# Designing a minibinder against a Lactococcus Rrf2 family protein

Target, an Rrf2 family protein from Lactococcus: MPLSSRFTIALHILSLLGTKDKEKMTSQLMAASIGVNPVVVRKVLGHLKTADIITVKRGQGGASIAKTPENITYFDVYRAVEVVPKAGLFNFHNNPNPACVVGKNIHAILDDDLAHAQETFESFLKTKTIAQLLDKTNQYIQD

Starting binder: DRERERERLERELERLLDEFFRALDELQEAFERVEEAENSGNDDDDFKAIDELVDAFEDFKEAYDDVYEILKKLQ

The binder's two helices lie across a mostly helical site, including target L3 to H12, Y74, Y78 and a largely hydrophobic stretch from I106 to F124. All structures and changes in binding here are computed, not measured. Each trial swaps binder residues in the baseline, the best design so far.

## Along the hydrophobic stretch

Binder F21 touches target I109 and L110, E38 forms a salt bridge with target K128, and F60 meets target L114 and A117. Would I regret ordering F21Q, E38M and F60A together?

Not really; predicted binding is about unchanged, and the baseline stays. Q21 and A60 lose contact, while M38 rests against target F124 and K128. Neither lost ring seems essential, though the methionine may compensate.

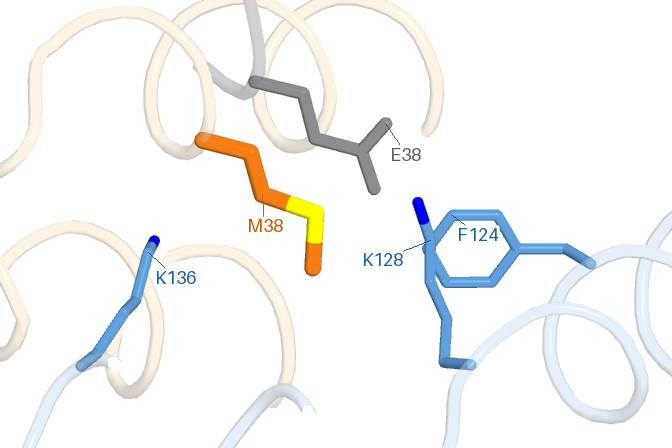
E38M near target F124, K128 and K136, with the old side chain gray, the new one orange and target residues blue. In every panel, a dashed line is a polar contact in that particular model; some don't hold up in repeat predictions, and the text doesn't count them.

Binder D46 pairs with target K136, L53 touches target F121 and F124, and F60 meets target L114 and A117. Is a variant with D46K, L53S and F60R worth pursuing?

No, it is predicted to bind far worse, and cannot be placed reliably on the target. A lysine facing a lysine, or polar groups on hydrophobic patches, could be responsible.

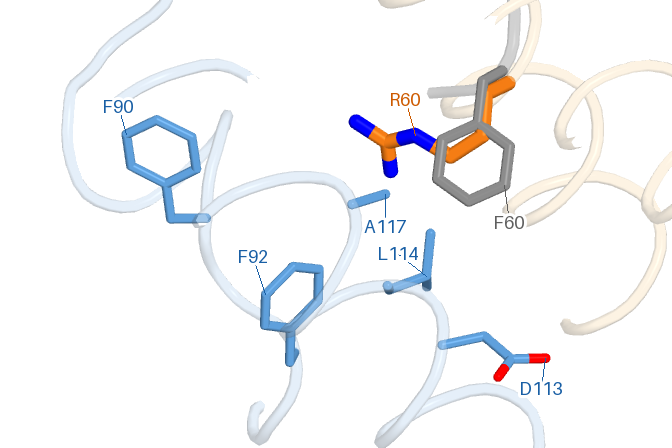
F60R near target F90, L114 and A117.

Binder F21 touches target I109 and L110, E58 hydrogen-bonds to target Y78, and Y64 meets target L114. How should F21N with E58F and Y64I rank?

Below the baseline in predicted binding. N21 loses contact, F58 touches target L3, Y78 and E82, and I64 reaches target F90, L110 and L114. The added packing may not repay the lost hydrogen bond, but no swap is isolated.

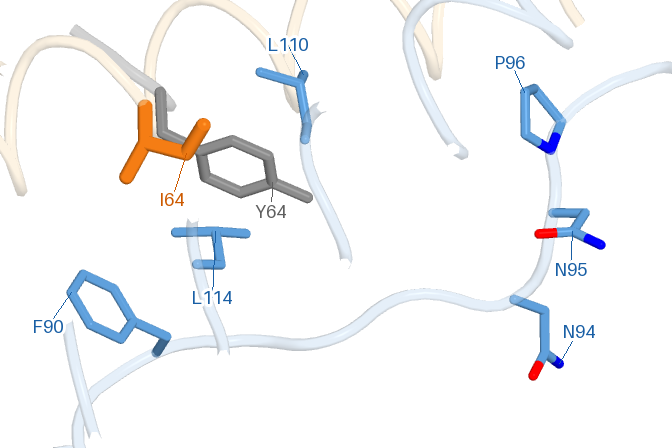
Y64I near target F90, L110 and L114.

## Around target F7 and F124

Binder F31 covers target T120, F121 and F124, while I50 touches target F7, Y74 and F124. I need at least the baseline's binding; does F31S with I50W clear that bar?

No, its predicted binding falls short. S31 keeps only target F124, while W50 extends to target L125 and K128. Lost coverage or excess bulk could explain the drop.

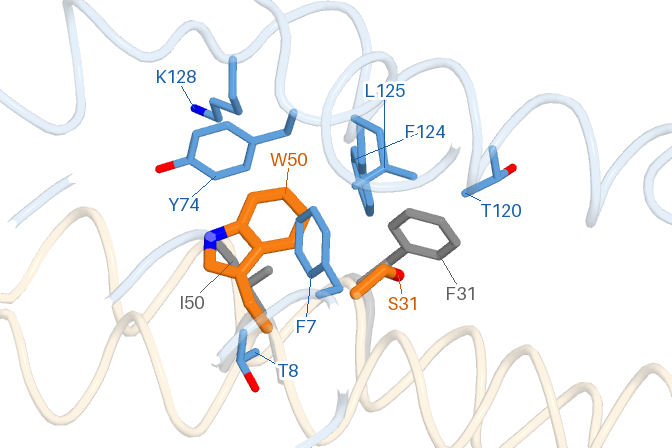
I50W and F31S near target F7, Y74, T120 and F124.

Binder L24 touches target D113, F47 meets target L11 and H12, and L53 lies against target F121 and F124. Would I regret combining L24D, F47L and L53I?

Not really; modelled binding is about the same, so the baseline stays. D24 brings a like charge near target D113, but L47 and I53 keep their partners. These two positions seem to accept other hydrophobic shapes.

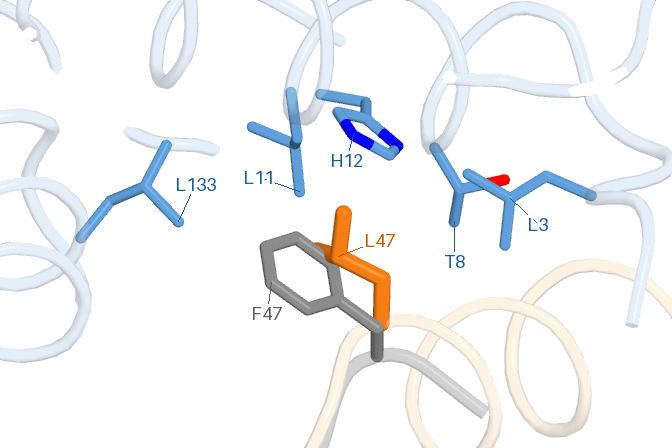
F47L near target L11, H12 and L133.

Binder I50 sits against target F7, Y74 and F124. Is I50L alone worth pursuing?

Yes, it is predicted to bind better and becomes the baseline. L50 keeps only target F124, and binder Y68 gains contact with target H107. The contacts do not explain the gain; leucine's greater preference for helices may contribute.

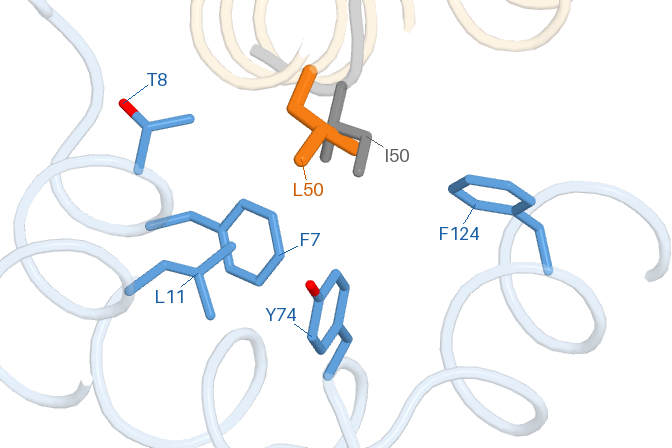
I50L near target F7, Y74 and F124.

## The second helix, from target Y78 to F121

Binder V54 touches target S5, F7 and Y78, F60 meets target F90, L114 and A117, and L71 touches target I106. Where should V54A with F60H and L71E rank?

Far below the baseline in predicted binding, with no dependable bound arrangement. Shrinking one hydrophobic side chain and making two others polar probably removes too much packing.

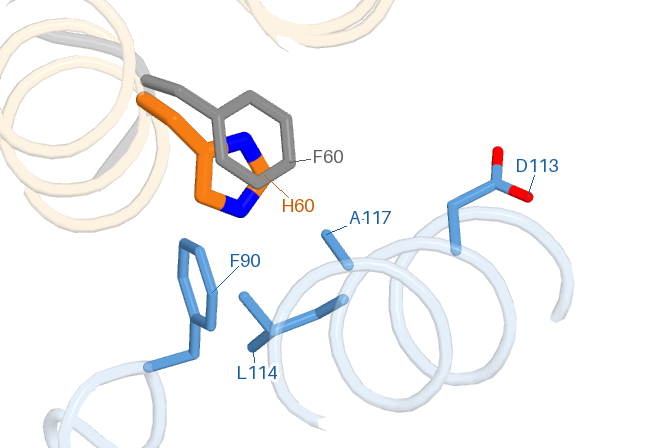
F60H near target F90, L114 and A117.

Binder F31 covers target T120, F121 and F124, F57 touches target L89, F90, Q118 and F121, and K72 has no lasting partner. Does F31L with F57W and K72E at least match the baseline?

Yes, it roughly matches in predicted binding, without replacing it. L31 keeps only target T120, W57 meets target A117, Q118 and F121, and E72 stays free. Opposing effects could be hidden here.

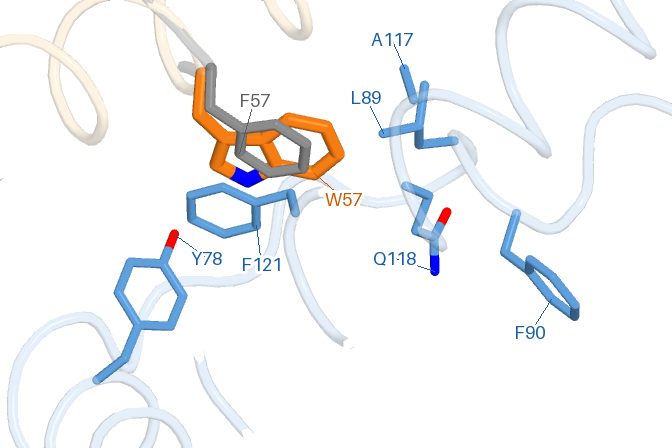
F57W near target A117, Q118 and F121.

Binder K48 grazes target L3, and F57 touches target L89, F90, Q118 and F121. Would I regret ordering K48A with F57I?

Probably; predicted binding gets worse. A48 makes no contact, I57 keeps only target F121, and binder E58 loses its hydrogen bond to target Y78. Isoleucine may be too small to replace the ring.

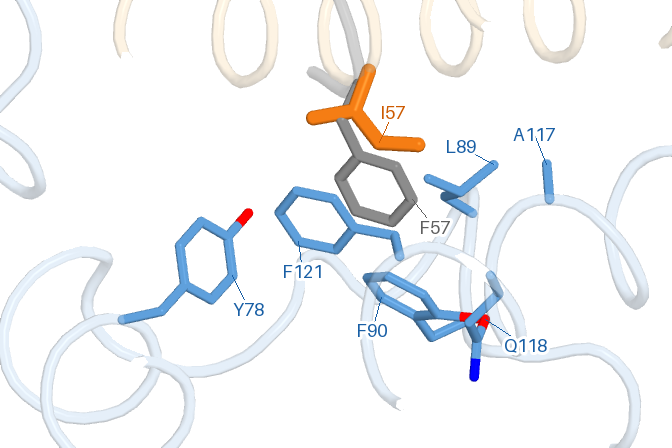
F57I near target F90, Q118 and F121.

Binder F57 has those same partners, and Y68 rests against target H93 and H107. Is F57Y with Y68D worth pursuing?

Yes, it is expected to bind better, and both swaps enter the baseline. Y57 retains target Q118 and F121, while D68 only brushes target H107. The contacts offer no clear reason, and neither swap can take sole credit.

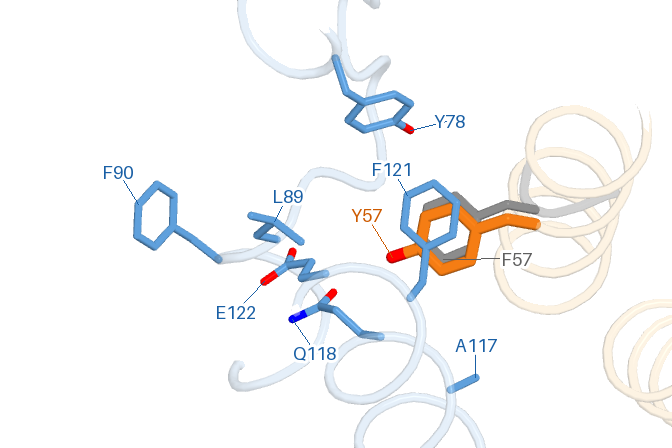
F57Y near target Y78, Q118 and F121.

## The polar edges and the packing between them

Binder F21 touches target L110, E35 has no lasting partner, and D51 hydrogen-bonds to target S5 and T8. How should F21Y with E35D and D51E rank?

Above the baseline in predicted binding, so all three carry forward. Y21 keeps target L110 and adds a hydrogen bond to target D113. E51 still bonds to target S5 and T8 and also reaches target S4, while D35 stays free. The added hydroxyl and longer acid are both plausible contributors.

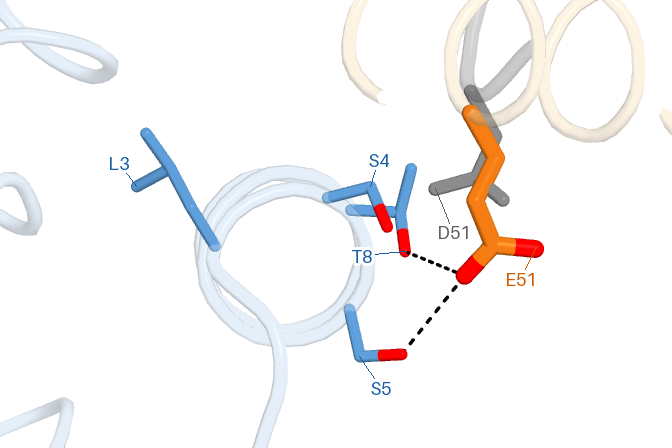
D51E near target S4, S5 and T8.

Binder Y21 touches target L110 and bonds to target D113, L50 meets target Y74, and D68 now hydrogen-bonds to target H107. Does Y21W with L50V and D68Y hold the baseline's level?

No, it falls short in predicted binding. W21 only skims target D113, V50 touches target F7, Y74 and F124, and Y68 leans on target H107. Losing both hydrogen bonds may matter, as may valine's poorer fit to a helix.

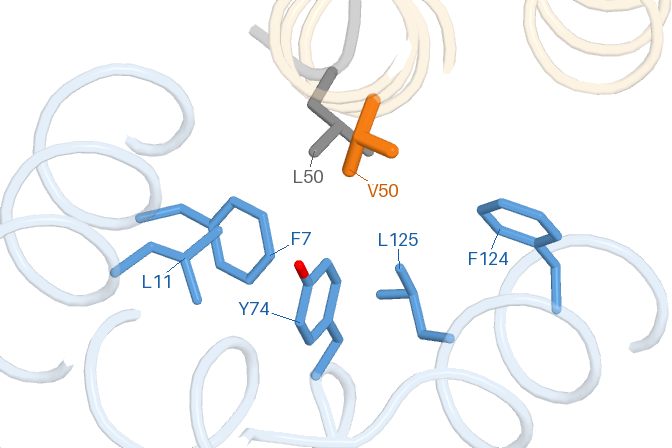
L50V near target F7, Y74 and F124.

Binder K48 has no lasting partner, and K61 grazes target Y78 and E82. Would I regret ordering K48R with K61Q?

Probably; modelled binding weakens. R48 stays free, Q61 brushes target K86, A87 and Q118, and binder E58 loses target L3. These faint contacts explain little, though removing a positive charge near target E82 may count.

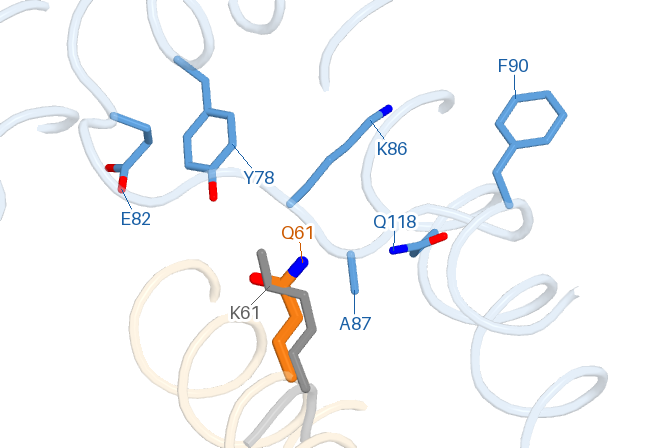
K61Q near target Y78, E82, K86 and Q118.

Binder Y57 lies against target Q118 and F121. Is Y57W alone worth pursuing?

No, predicted binding is far worse. W57 adds target F90 and A117 and a hydrogen bond to target Y78, but binder E51, V54 and D68 each lose an interaction. The larger ring may shift the helix. Tryptophan was tolerated in the earlier combination, so its cost seems to depend on the surrounding design.

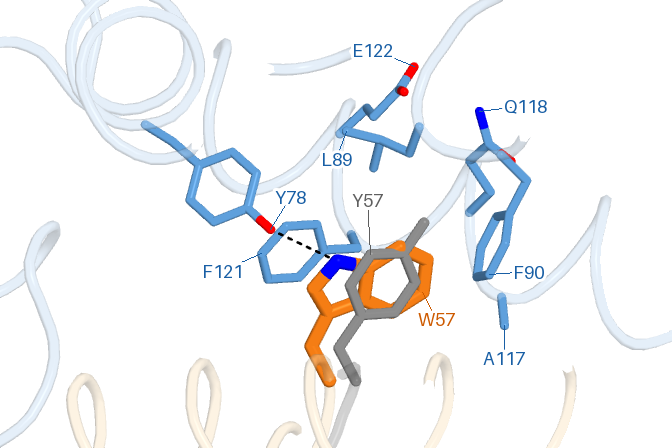
Y57W near target Y78, F90, A117 and F121.

Binder E51 bonds to target S5 and T8, V54 touches target L3, S4, F7 and F121, and F60 meets target L114 and A117. Where should E51P with V54K and F60W rank?

Far below the baseline in predicted binding, with no trustworthy placement. Proline could disrupt the helix, lysine bury a charge, and tryptophan crowd its neighbors.

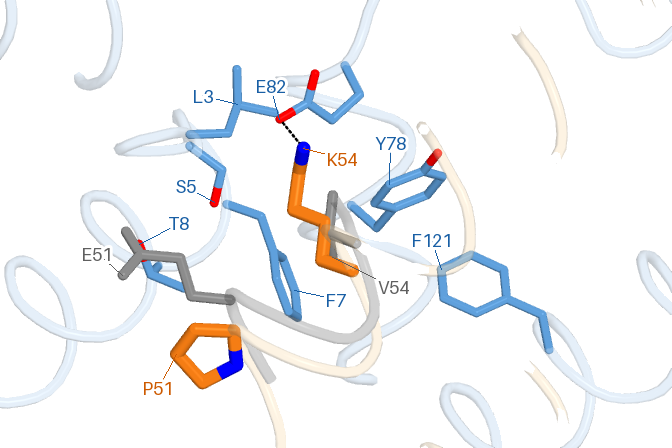
V54K and E51P near target S5, F7, T8 and F121.

Binder E58 touches target L3 and hydrogen-bonds to target Y78. Does E58R alone bind at least as well as the baseline?

No, it is predicted to fall short. R58 forms a salt bridge with target E82 but gives up both old partners, and binder V54 also loses target L3. The new ion pair apparently does not repay those losses.

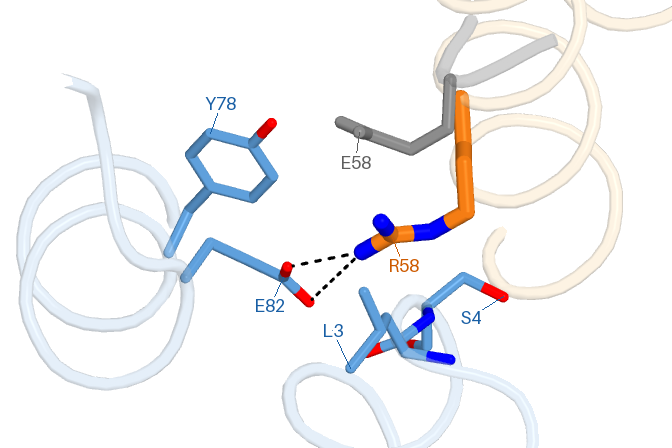
E58R near target L3, Y78 and E82.

## What this target wants

The best design carries F21Y, E35D, I50L, D51E, F57Y and Y68D. It is predicted to bind far better than the starting binder, with a confidently modelled interface.

Final binder: DRERERERLERELERLLDEFYRALDELQEAFERVDEAENSGNDDDDFKALEELVDAYEDFKEAYDDVDEILKKLQ

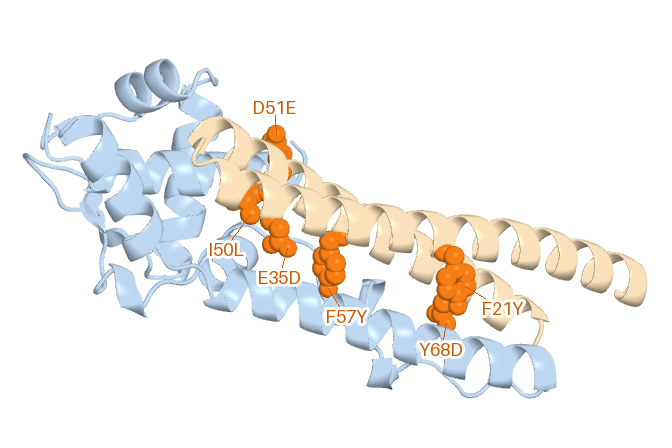
The final complex, with the target pale blue, the binder pale orange and the changed side chains as orange spheres.

The predictions favor a hydrophobic center. Binder F31, L53, V54 and Y57 surround target F121, binder F47 covers target L11 and H12, and binder F60 meets target L114 and A117. Leucine is preferred at binder position 50, and a single aromatic ring at 57. Binder positions 47 and 53 appear to accept other hydrophobic residues.

At the edges, they favor hydrogen-bonding side chains: binder Y21 for target D113, E51 for target S5 and T8, E58 for target Y78, and D68 for target H107. Most of that evidence comes from combined swaps.

The clearest things to avoid in this design are tryptophan at binder position 57 and arginine at 58. The predictions also disfavor combinations that put charges on hydrophobic patches, strip several packing residues, or place proline within the helix.